Designing a nanobody against an ABM domain-containing protein

The target, an ABM domain-containing protein from Chloroflexota: MPIYKTARFQVREDAIEIAKVAIETFVATVKAKEPKTLYYTSWQERDGPSRFLHHFAFEDEVAEQFHRETEWVQEFVSILYPTLVSDGVEFIDYIAVATTQR

The starting nanobody, numbered sequentially along its chain: EVQLQASGGGFVQPGGSLRLSCAASGSTSLPSVVGWFRQAPGKEREFVSAIFGLLLGGSYYADSVKGRFTISRDNSKNTVYLQMNSLRAEDTATYYCAPIGAYYNRDNRDYWGQGTQVTVSS

Predicted starting complex, target first:
């Protein structure tokens, strides 16, 4: 069964641009190297530009474990986590109800 | 944590070029993400550029240096470089290399070492 997750976080205002570059590069890497990550989407709040929501899904628990253990996830964490204004990233797991995506 | 050593600074005229080097001490490898930073007298340390080891397309530049500076990484030499072209007086500073997180952690001064001086003057 697919694993659906969100990650929500806020970066320092002076780190917004480096965070966005890191996110763009990271998502491109996930797309290229993680065929069992079903999607990975990053949204920036329009009216609160330091706040971000990542919405992503894995094919199964094996795919999720693979993602967590990759060196590019560890590299992304090493860039992102020092930029955060809070004590971390809020992760929430979800059960799918409905989607318009095919 | 590995201390990174910056080198290659010097005196140069406006419009000139310098290439800085960043190497890990001893037998240790460079961190996966290395940043260049600079501090002029009486100013706060500022971010200059970063290079990512594993991410696709992975370099970033402060607006003040885009188009003039190029960061690169040579894994066979365990070294990161900063090629600085079209230098201006405002680029005068002590330059440091460090893991990218050091900038945001209000850091441990031991990360920063002595740096390398770049002076751009007529």

All structures and outcomes here are computed rather than measured, so every statement about binding is a prediction.

Is changing the binder's phenylalanine 52 to lysine, glycine 57 to serine and arginine 106 to aspartate harmful or helpful to the complex? Very harmful, the prediction says, and the starting design remains the baseline. No reliable binding pose emerges. Phe52, in the CDR2 loop, had covered the target's Val21, Ala22, Thr25 and Ile79, while Gly57 only grazed Thr25. A charge on that largely nonpolar patch may outweigh any relief from removing Arg106 near the target's like-charged Arg12.

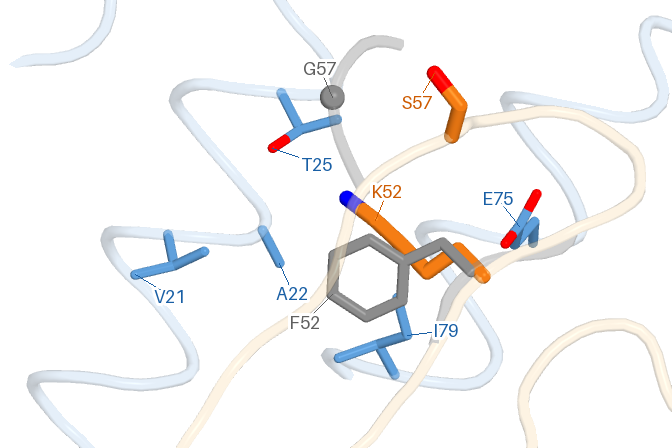
Phenylalanine 52 to lysine and glycine 57 to serine, overlaid on the earlier pose near target Val21, Thr25 and Ile79, with old side chains gray, new ones orange and target residues blue. Each close-up shows one of several predicted models, with close polar atoms joined by dashes; some don't hold up in repeat predictions, and the text doesn't count them.

Would leucine 54 to phenylalanine, leucine 56 to isoleucine and isoleucine 100 to leucine tighten or loosen the grip? Tighten it, in the model, and this becomes the baseline. In CDR2, Phe54 adds the target's Trp72 to its contacts with Glu71 and Glu75, and Ile56 keeps hold of Thr29 while reaching Lys33. In CDR3, Leu100 only brushes the target's Ile79, where isoleucine had packed. The binder's Ser32 now hydrogen-bonds to the target's Glu75. No single substitution can take the credit.

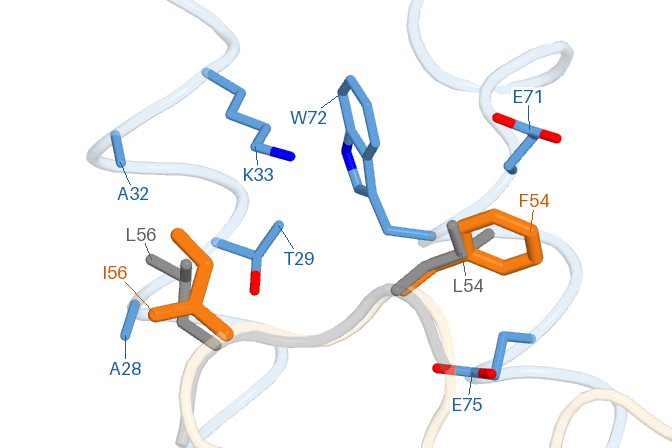
Leucine 54 to phenylalanine and leucine 56 to isoleucine, beside target Thr29, Lys33, Trp72 and Glu75.

Do phenylalanine 54 to leucine and tyrosine 104 to tryptophan undermine what the baseline does well? No, they are predicted to build on it, and both carry forward. The restored Leu54 still reaches the target's Trp72, and neighboring Leu55 gains the target's Phe76. In CDR3, Trp104 lies against the target's Arg12, Ala15, Pro82 and Thr83 as tyrosine did, and its broader ring may cover them more fully.

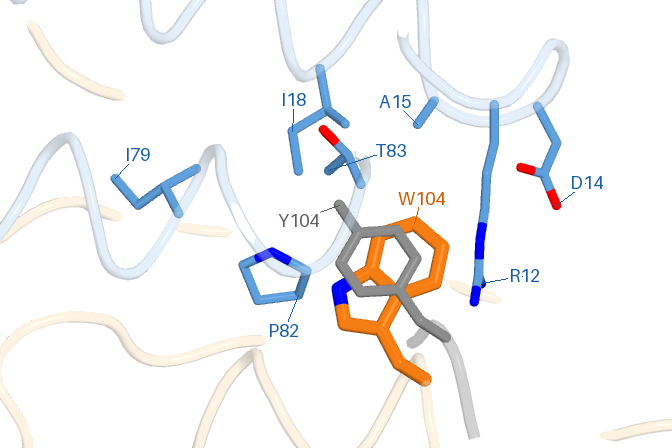
Tyrosine 104 to tryptophan, among target Arg12, Ala15, Pro82 and Thr83.

Are leucine 55 to phenylalanine and leucine 100 to asparagine likely to hurt the interaction? Yes, the predicted damage is large, and the pair is dropped. The model cannot place the binder with confidence. Leu55 had nestled among the target's Thr25, Phe26, Trp72, Glu75 and Phe76, and Leu100 had settled against Ile18. A rigid ring may crowd the first site, and a polar amide may suit the second poorly.

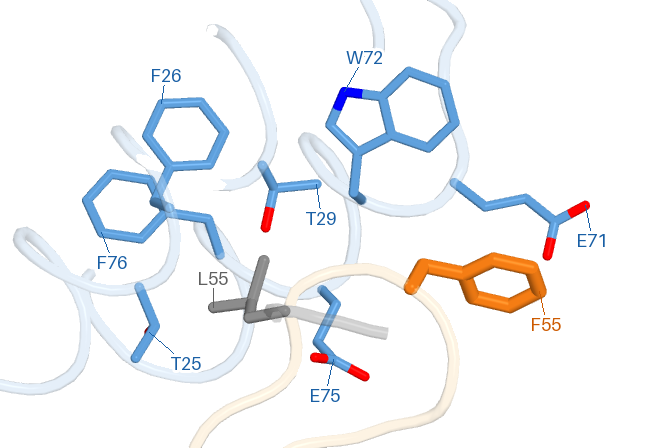
Leucine 55 to phenylalanine, overlaid on the earlier pose near target Phe26, Trp72 and Phe76.

Do serine 32 to threonine and glycine 53 to lysine tend to improve or spoil binding? They are expected to spoil it, so the baseline stays. Thr32, in CDR1, loses serine's hydrogen bond to the target's Glu75, and Lys53 keeps the backbone bond to that glutamate without forming a salt bridge. Trp104 gains a hydrogen bond to the target's Asp14 but leaves Pro82, and Phe52 leaves the target's Val21, suggesting a poorer fit overall.

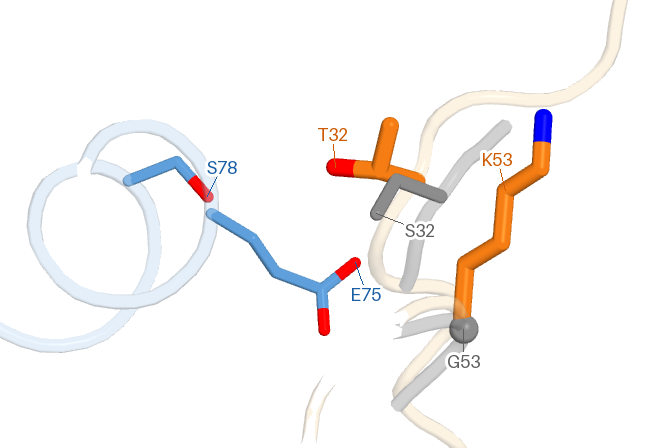
Serine 32 to threonine and glycine 53 to lysine, near target Glu75 and Ser78.

Any binding penalty from phenylalanine 52 to tyrosine with serine 59 to phenylalanine? Yes, a predicted penalty, and neither is kept. Tyr52 retains the target's Ile79 but loses Val21 and Ala22, perhaps because its hydroxyl fits badly on this nonpolar surface. Phe59 skims the target's Val21 just as serine did, and Leu100 slips off the target's Ile18.

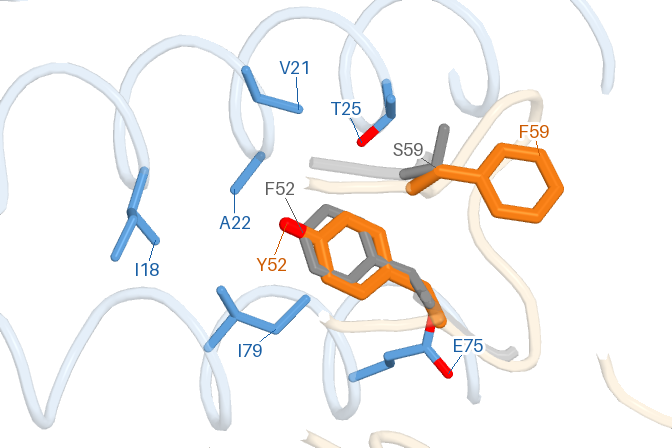
Phenylalanine 52 to tyrosine and serine 59 to phenylalanine, near target Val21, Ala22 and Ile79.

Are tyrosine 103 to leucine and arginine 109 to proline harmful or helpful? Helpful, by prediction, and they join the baseline. Position 103 trades a glancing touch on the target's Asp14 for one on Ile18, and position 109 has no lasting target contact before or after. These contacts do not explain the gain, though proline might steady CDR3.

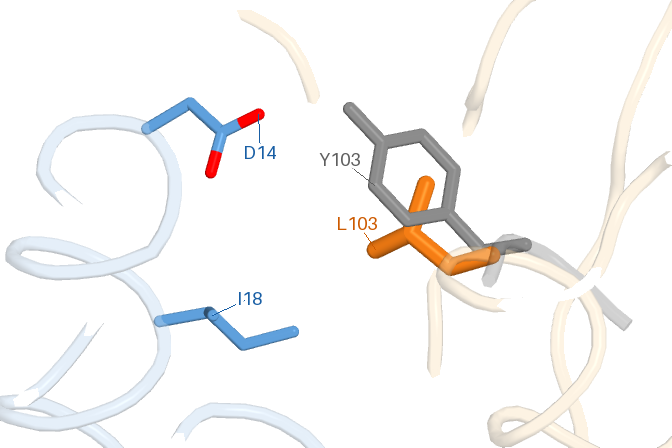
Tyrosine 103 to leucine, beside target Asp14 and Ile18.

Would phenylalanine 52 to tyrosine and isoleucine 56 to valine tighten or loosen the grip? Loosen it greatly, in the model, so the baseline holds. No dependable pose is found. Tyrosine again brings a hydroxyl to the target's Val21, Ala22 and Ile79 patch, while valine shortens the side chain resting on Thr29. Either could contribute.

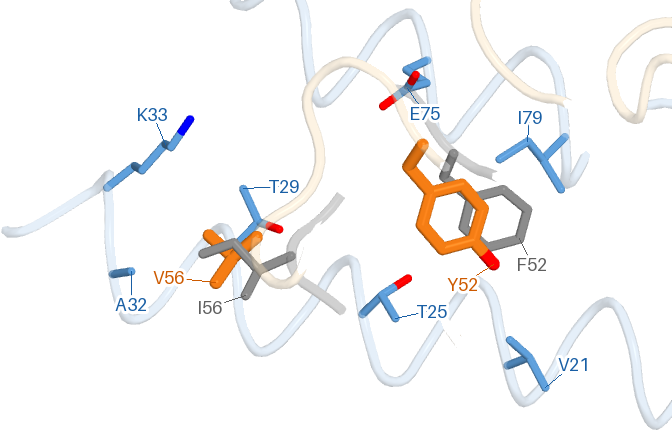
Phenylalanine 52 to tyrosine and isoleucine 56 to valine, near target Val21, Thr29 and Ile79.

Do glycine 58 to asparagine and leucine 103 to methionine undermine the baseline? Yes, severely by prediction, and they are discarded. Asn58 gains packing on the target's Val21 and a hydrogen bond to Thr25, while Met103 merely grazes Asp14. However, Leu55 loses the target's Thr25 and Phe26, and Leu54 loses Glu71. The new contacts seem to come at the cost of how CDR2 sits.

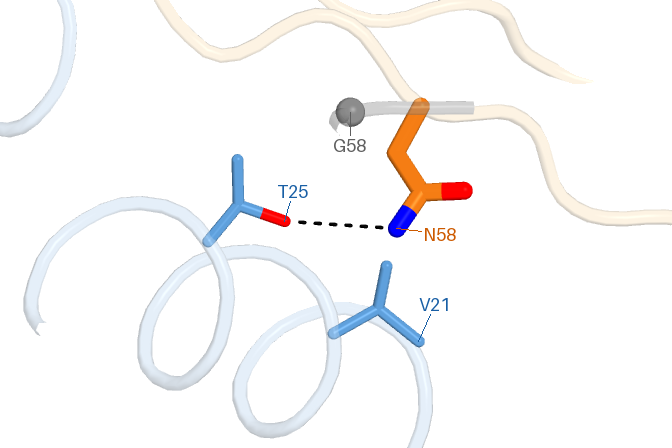
Glycine 58 to asparagine, beside target Val21 and Thr25.

Are serine 32 to leucine, phenylalanine 52 to tyrosine and leucine 103 to proline likely to hurt the interaction? Yes, they are predicted to hurt it badly, and none is kept. The pose becomes uncertain. Leucine cannot make Ser32's hydrogen bond to the target's Glu75, and proline may bend CDR3 beside Trp104. Tyr52 has now appeared in three weaker variants, which casts suspicion on it without isolating it.

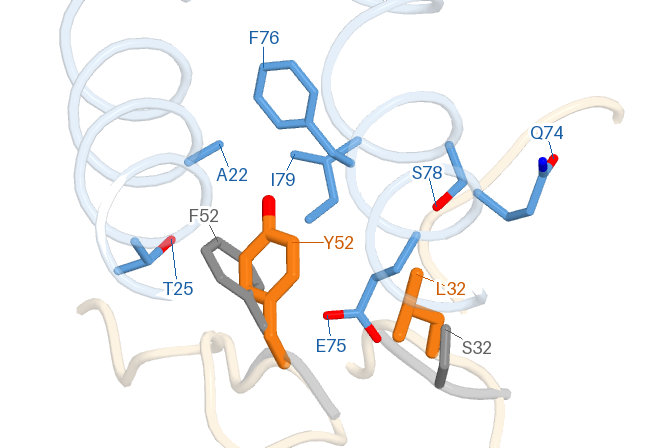
Phenylalanine 52 to tyrosine and serine 32 to leucine, overlaid on the earlier pose near target Ala22, Glu75 and Ile79.

Do serine 32 to glycine and glycine 57 to leucine tend to improve or spoil binding? They are expected to spoil it markedly, leaving the baseline unchanged. No convincing pose forms. Ser32's link to the target's Glu75 is removed, and a bulky side chain replaces Gly57 next to the target's Thr25. CDR2 may need glycine's flexibility there.

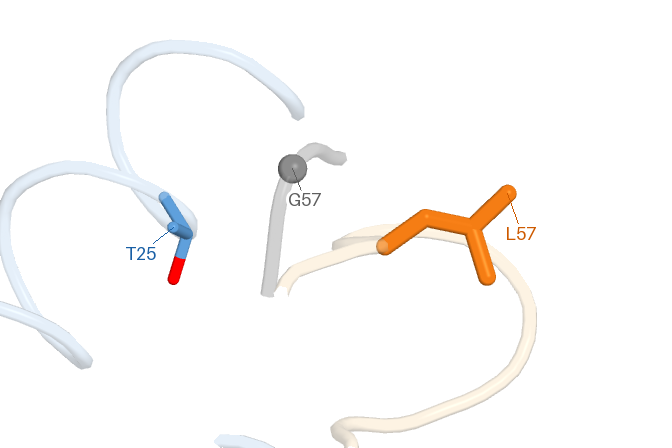
Glycine 57 to leucine, overlaid on the earlier pose near target Thr25.

Any binding penalty from serine 32 to alanine with isoleucine 56 to phenylalanine? Yes, a heavy predicted penalty, and both are set aside. The model settles on no clear arrangement. Alanine lacks the hydroxyl that reached the target's Glu75, and a ring at 56 may be too large to preserve the packing and backbone bond with the target's Thr29.

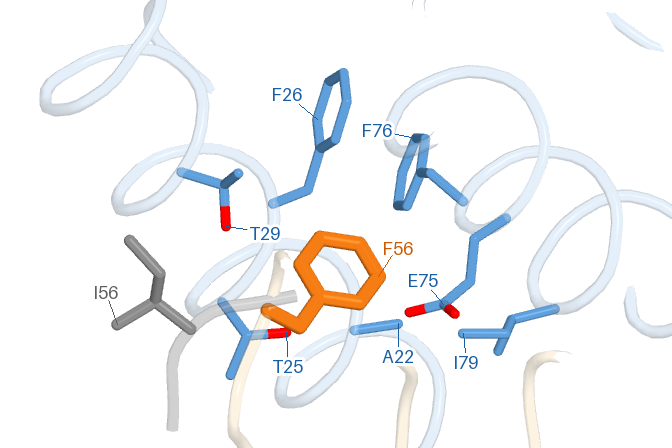
Isoleucine 56 to phenylalanine, overlaid on the earlier pose near target Thr25, Phe26 and Thr29.

Are glycine 53 to alanine, leucine 54 to glutamate and leucine 55 to asparagine harmful or helpful? Very harmful, as computed, so the baseline stands. The binder has no trustworthy placement. All three original residues had bonded to the target's Glu75 through their backbone, and both leucines had packed on Trp72. Polar replacements probably forfeit that packing, and Glu54 may be repelled by the target's Glu71 and Glu75.

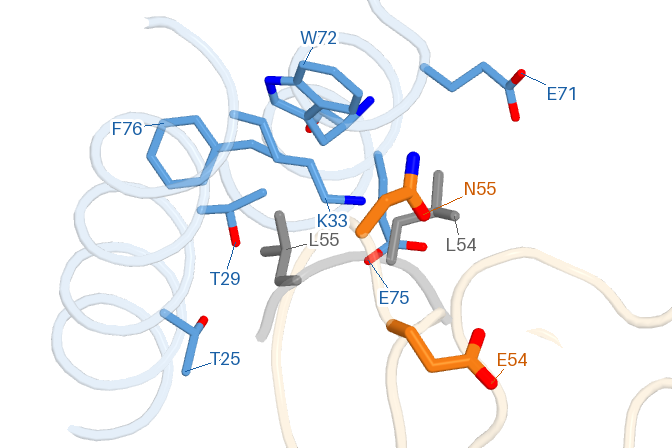
Leucine 55 to asparagine and leucine 54 to glutamate, overlaid on the earlier pose near target Glu71, Trp72 and Glu75.

Would isoleucine 56 to threonine, leucine 103 to tyrosine and tryptophan 104 to phenylalanine tighten or loosen the grip? Loosen it sharply, the model says, and they are not adopted. Thr56 keeps its backbone bond to the target's Thr29 but stops packing there, and Leu54 and Leu55 lose the target's Trp72 and Phe76, respectively. Phe104 touches the same residues with a smaller ring. Tyr103 gains a hydrogen bond and Arg106 a salt bridge, both with the target's Asp14, but these apparently cannot repay the lost nonpolar contact.

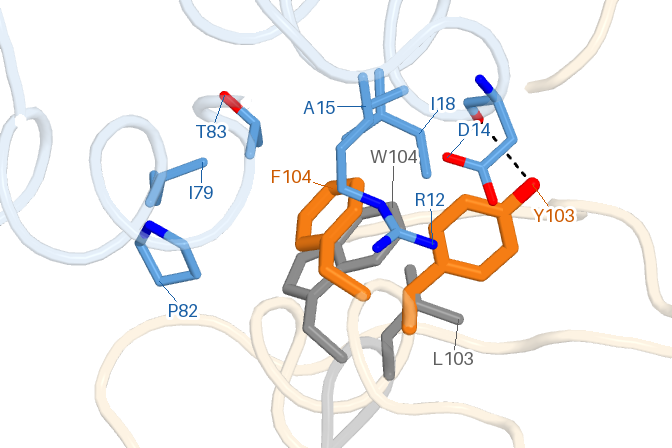
Tryptophan 104 to phenylalanine and leucine 103 to tyrosine, near target Arg12, Asp14, Ile18 and Pro82.

Do serine 32 to isoleucine and glycine 53 to proline undermine the baseline? No, they are predicted to build on it, and this is the new baseline. Ile32 makes no steady target contact, so serine's hydrogen bond is dispensable, at least here. Pro53 packs on the target's Glu75 in place of glycine's backbone bond. Leu55 gives up the target's Glu75 and Phe76, while Phe52 gains Ile18. Proline may hold CDR2 in a useful shape, though the pair is not separated.

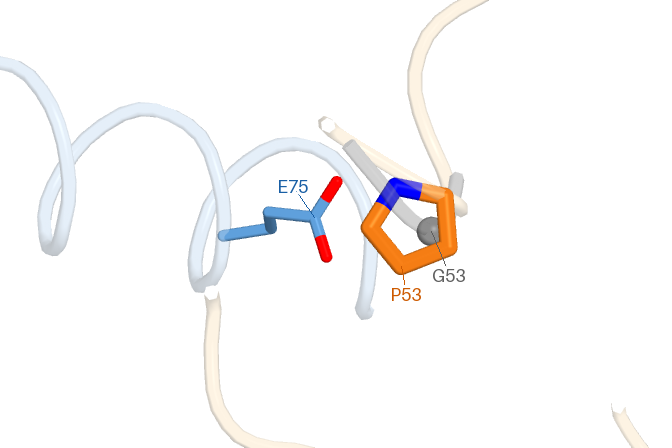
Glycine 53 to proline, beside target Glu75.

Are valine 33 to glutamate and glycine 58 to asparagine likely to hurt the interaction? Yes, the predicted loss is large, and the baseline is retained. No credible pose remains. Val33, in CDR1, had packed on the target's Glu75 and Ile79, where glutamate would meet a like charge and a nonpolar side chain. Asn58 may again disturb CDR2.

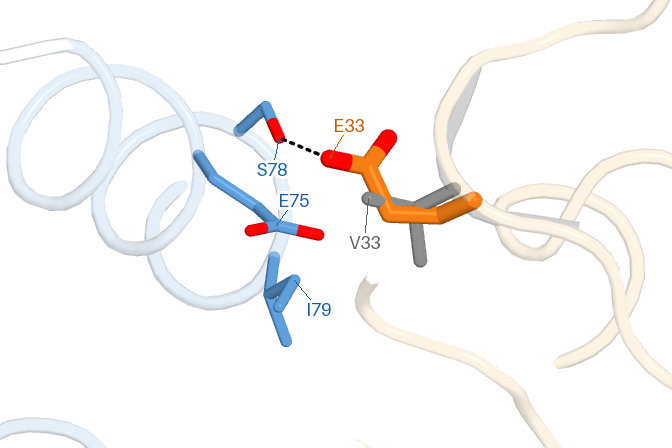
Valine 33 to glutamate, near target Glu75, Ser78 and Ile79.

Do leucine 54 to histidine and tryptophan 104 to leucine tend to improve or spoil binding? They are expected to spoil it badly and are left behind. The model finds no secure pose. Histidine is more polar than the leucine against the target's Trp72, and Leu104 is probably too small to span the target's surface from Arg12 and Ile18 to Pro82 and Thr83.

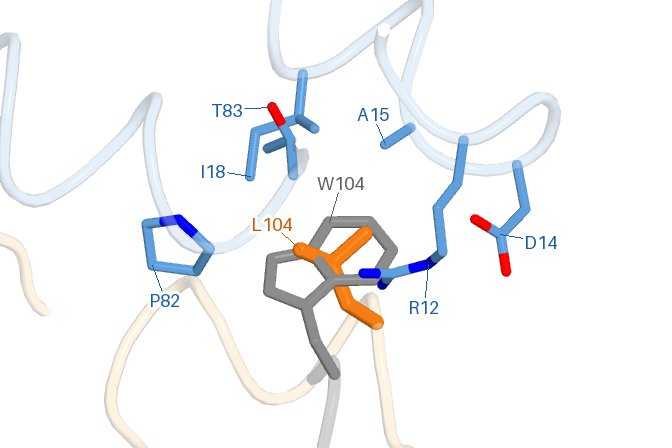
Tryptophan 104 to leucine, among target Arg12, Ile18, Pro82 and Thr83.

Any binding penalty from phenylalanine 52 to glycine with isoleucine 56 to phenylalanine? Yes, a steep one is predicted, and the baseline stays. The binder's position is left in doubt. Glycine removes the ring covering the target's Ile18, Val21, Ala22 and Ile79, and Phe56 may again crowd the target's Thr29.

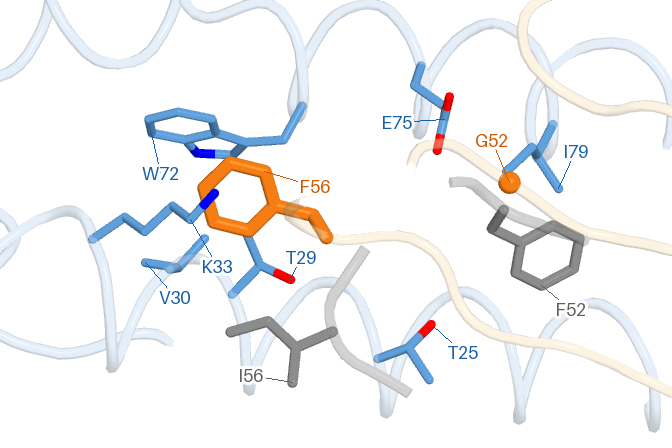
Phenylalanine 52 to glycine and isoleucine 56 to phenylalanine, overlaid on the earlier pose near target Thr25, Thr29 and Ile79.

The best design carries Ile32, Pro53, Ile56, Leu100, Leu103, Trp104 and Pro109 as its changes. It is predicted to bind far better than the start, with a confidently modeled interface.

Its sequence: EVQLQASGGGFVQPGGSLRLSCAASGSTSLPIVVGWFRQAPGKEREFVSAIFPLLIGGSYYADSVKGRFTISRDNSKNTVYLQMNSLRAEDTATYYCAPLGALWNRDNPDYWGQGTQVTVSS

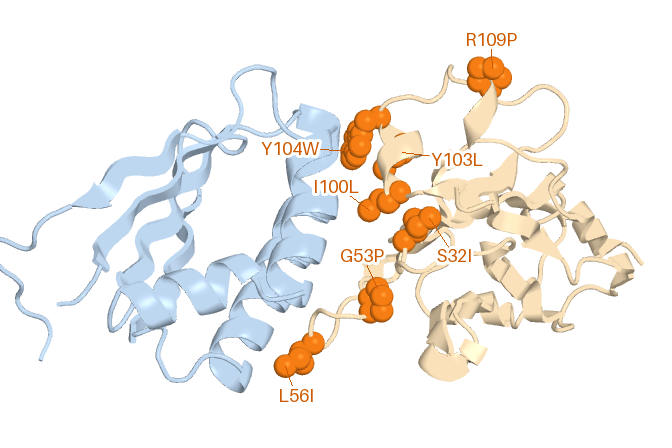
The final complex, with the target pale blue, the binder pale orange and side chains that differ from the start as orange spheres.

The predictions favor nonpolar side chains fitted closely to the target's helices. CDR2 carries much of the interface: Phe52 on the target's Ile18, Val21, Ala22 and Ile79, Pro53 on Glu75, Leu54 and Leu55 around Trp72, and Ile56 on Thr29. Backbone hydrogen bonds tie binder positions 54 and 56 to the target's Glu75 and Thr29. In CDR3, the favored residues are a broad tryptophan at 104, between the target's Arg12 and Pro82, and a leucine at 100 against Ile18. The binder's Val33 covers the target's Glu75 and Ile79, and its framework Tyr60 rests on Glu17, Ile18 and Val21.

Because substitutions come in groups, the cautions are inferences. The predictions disfavor charged or polar side chains at binder positions 33, 52, 54, 55, 56 and 100, rings at 55 or 56, smaller residues at 52 or 104, and replacement of the glycines at 57 and 58. They also argue against gaining a hydrogen bond or salt bridge at the expense of nonpolar packing.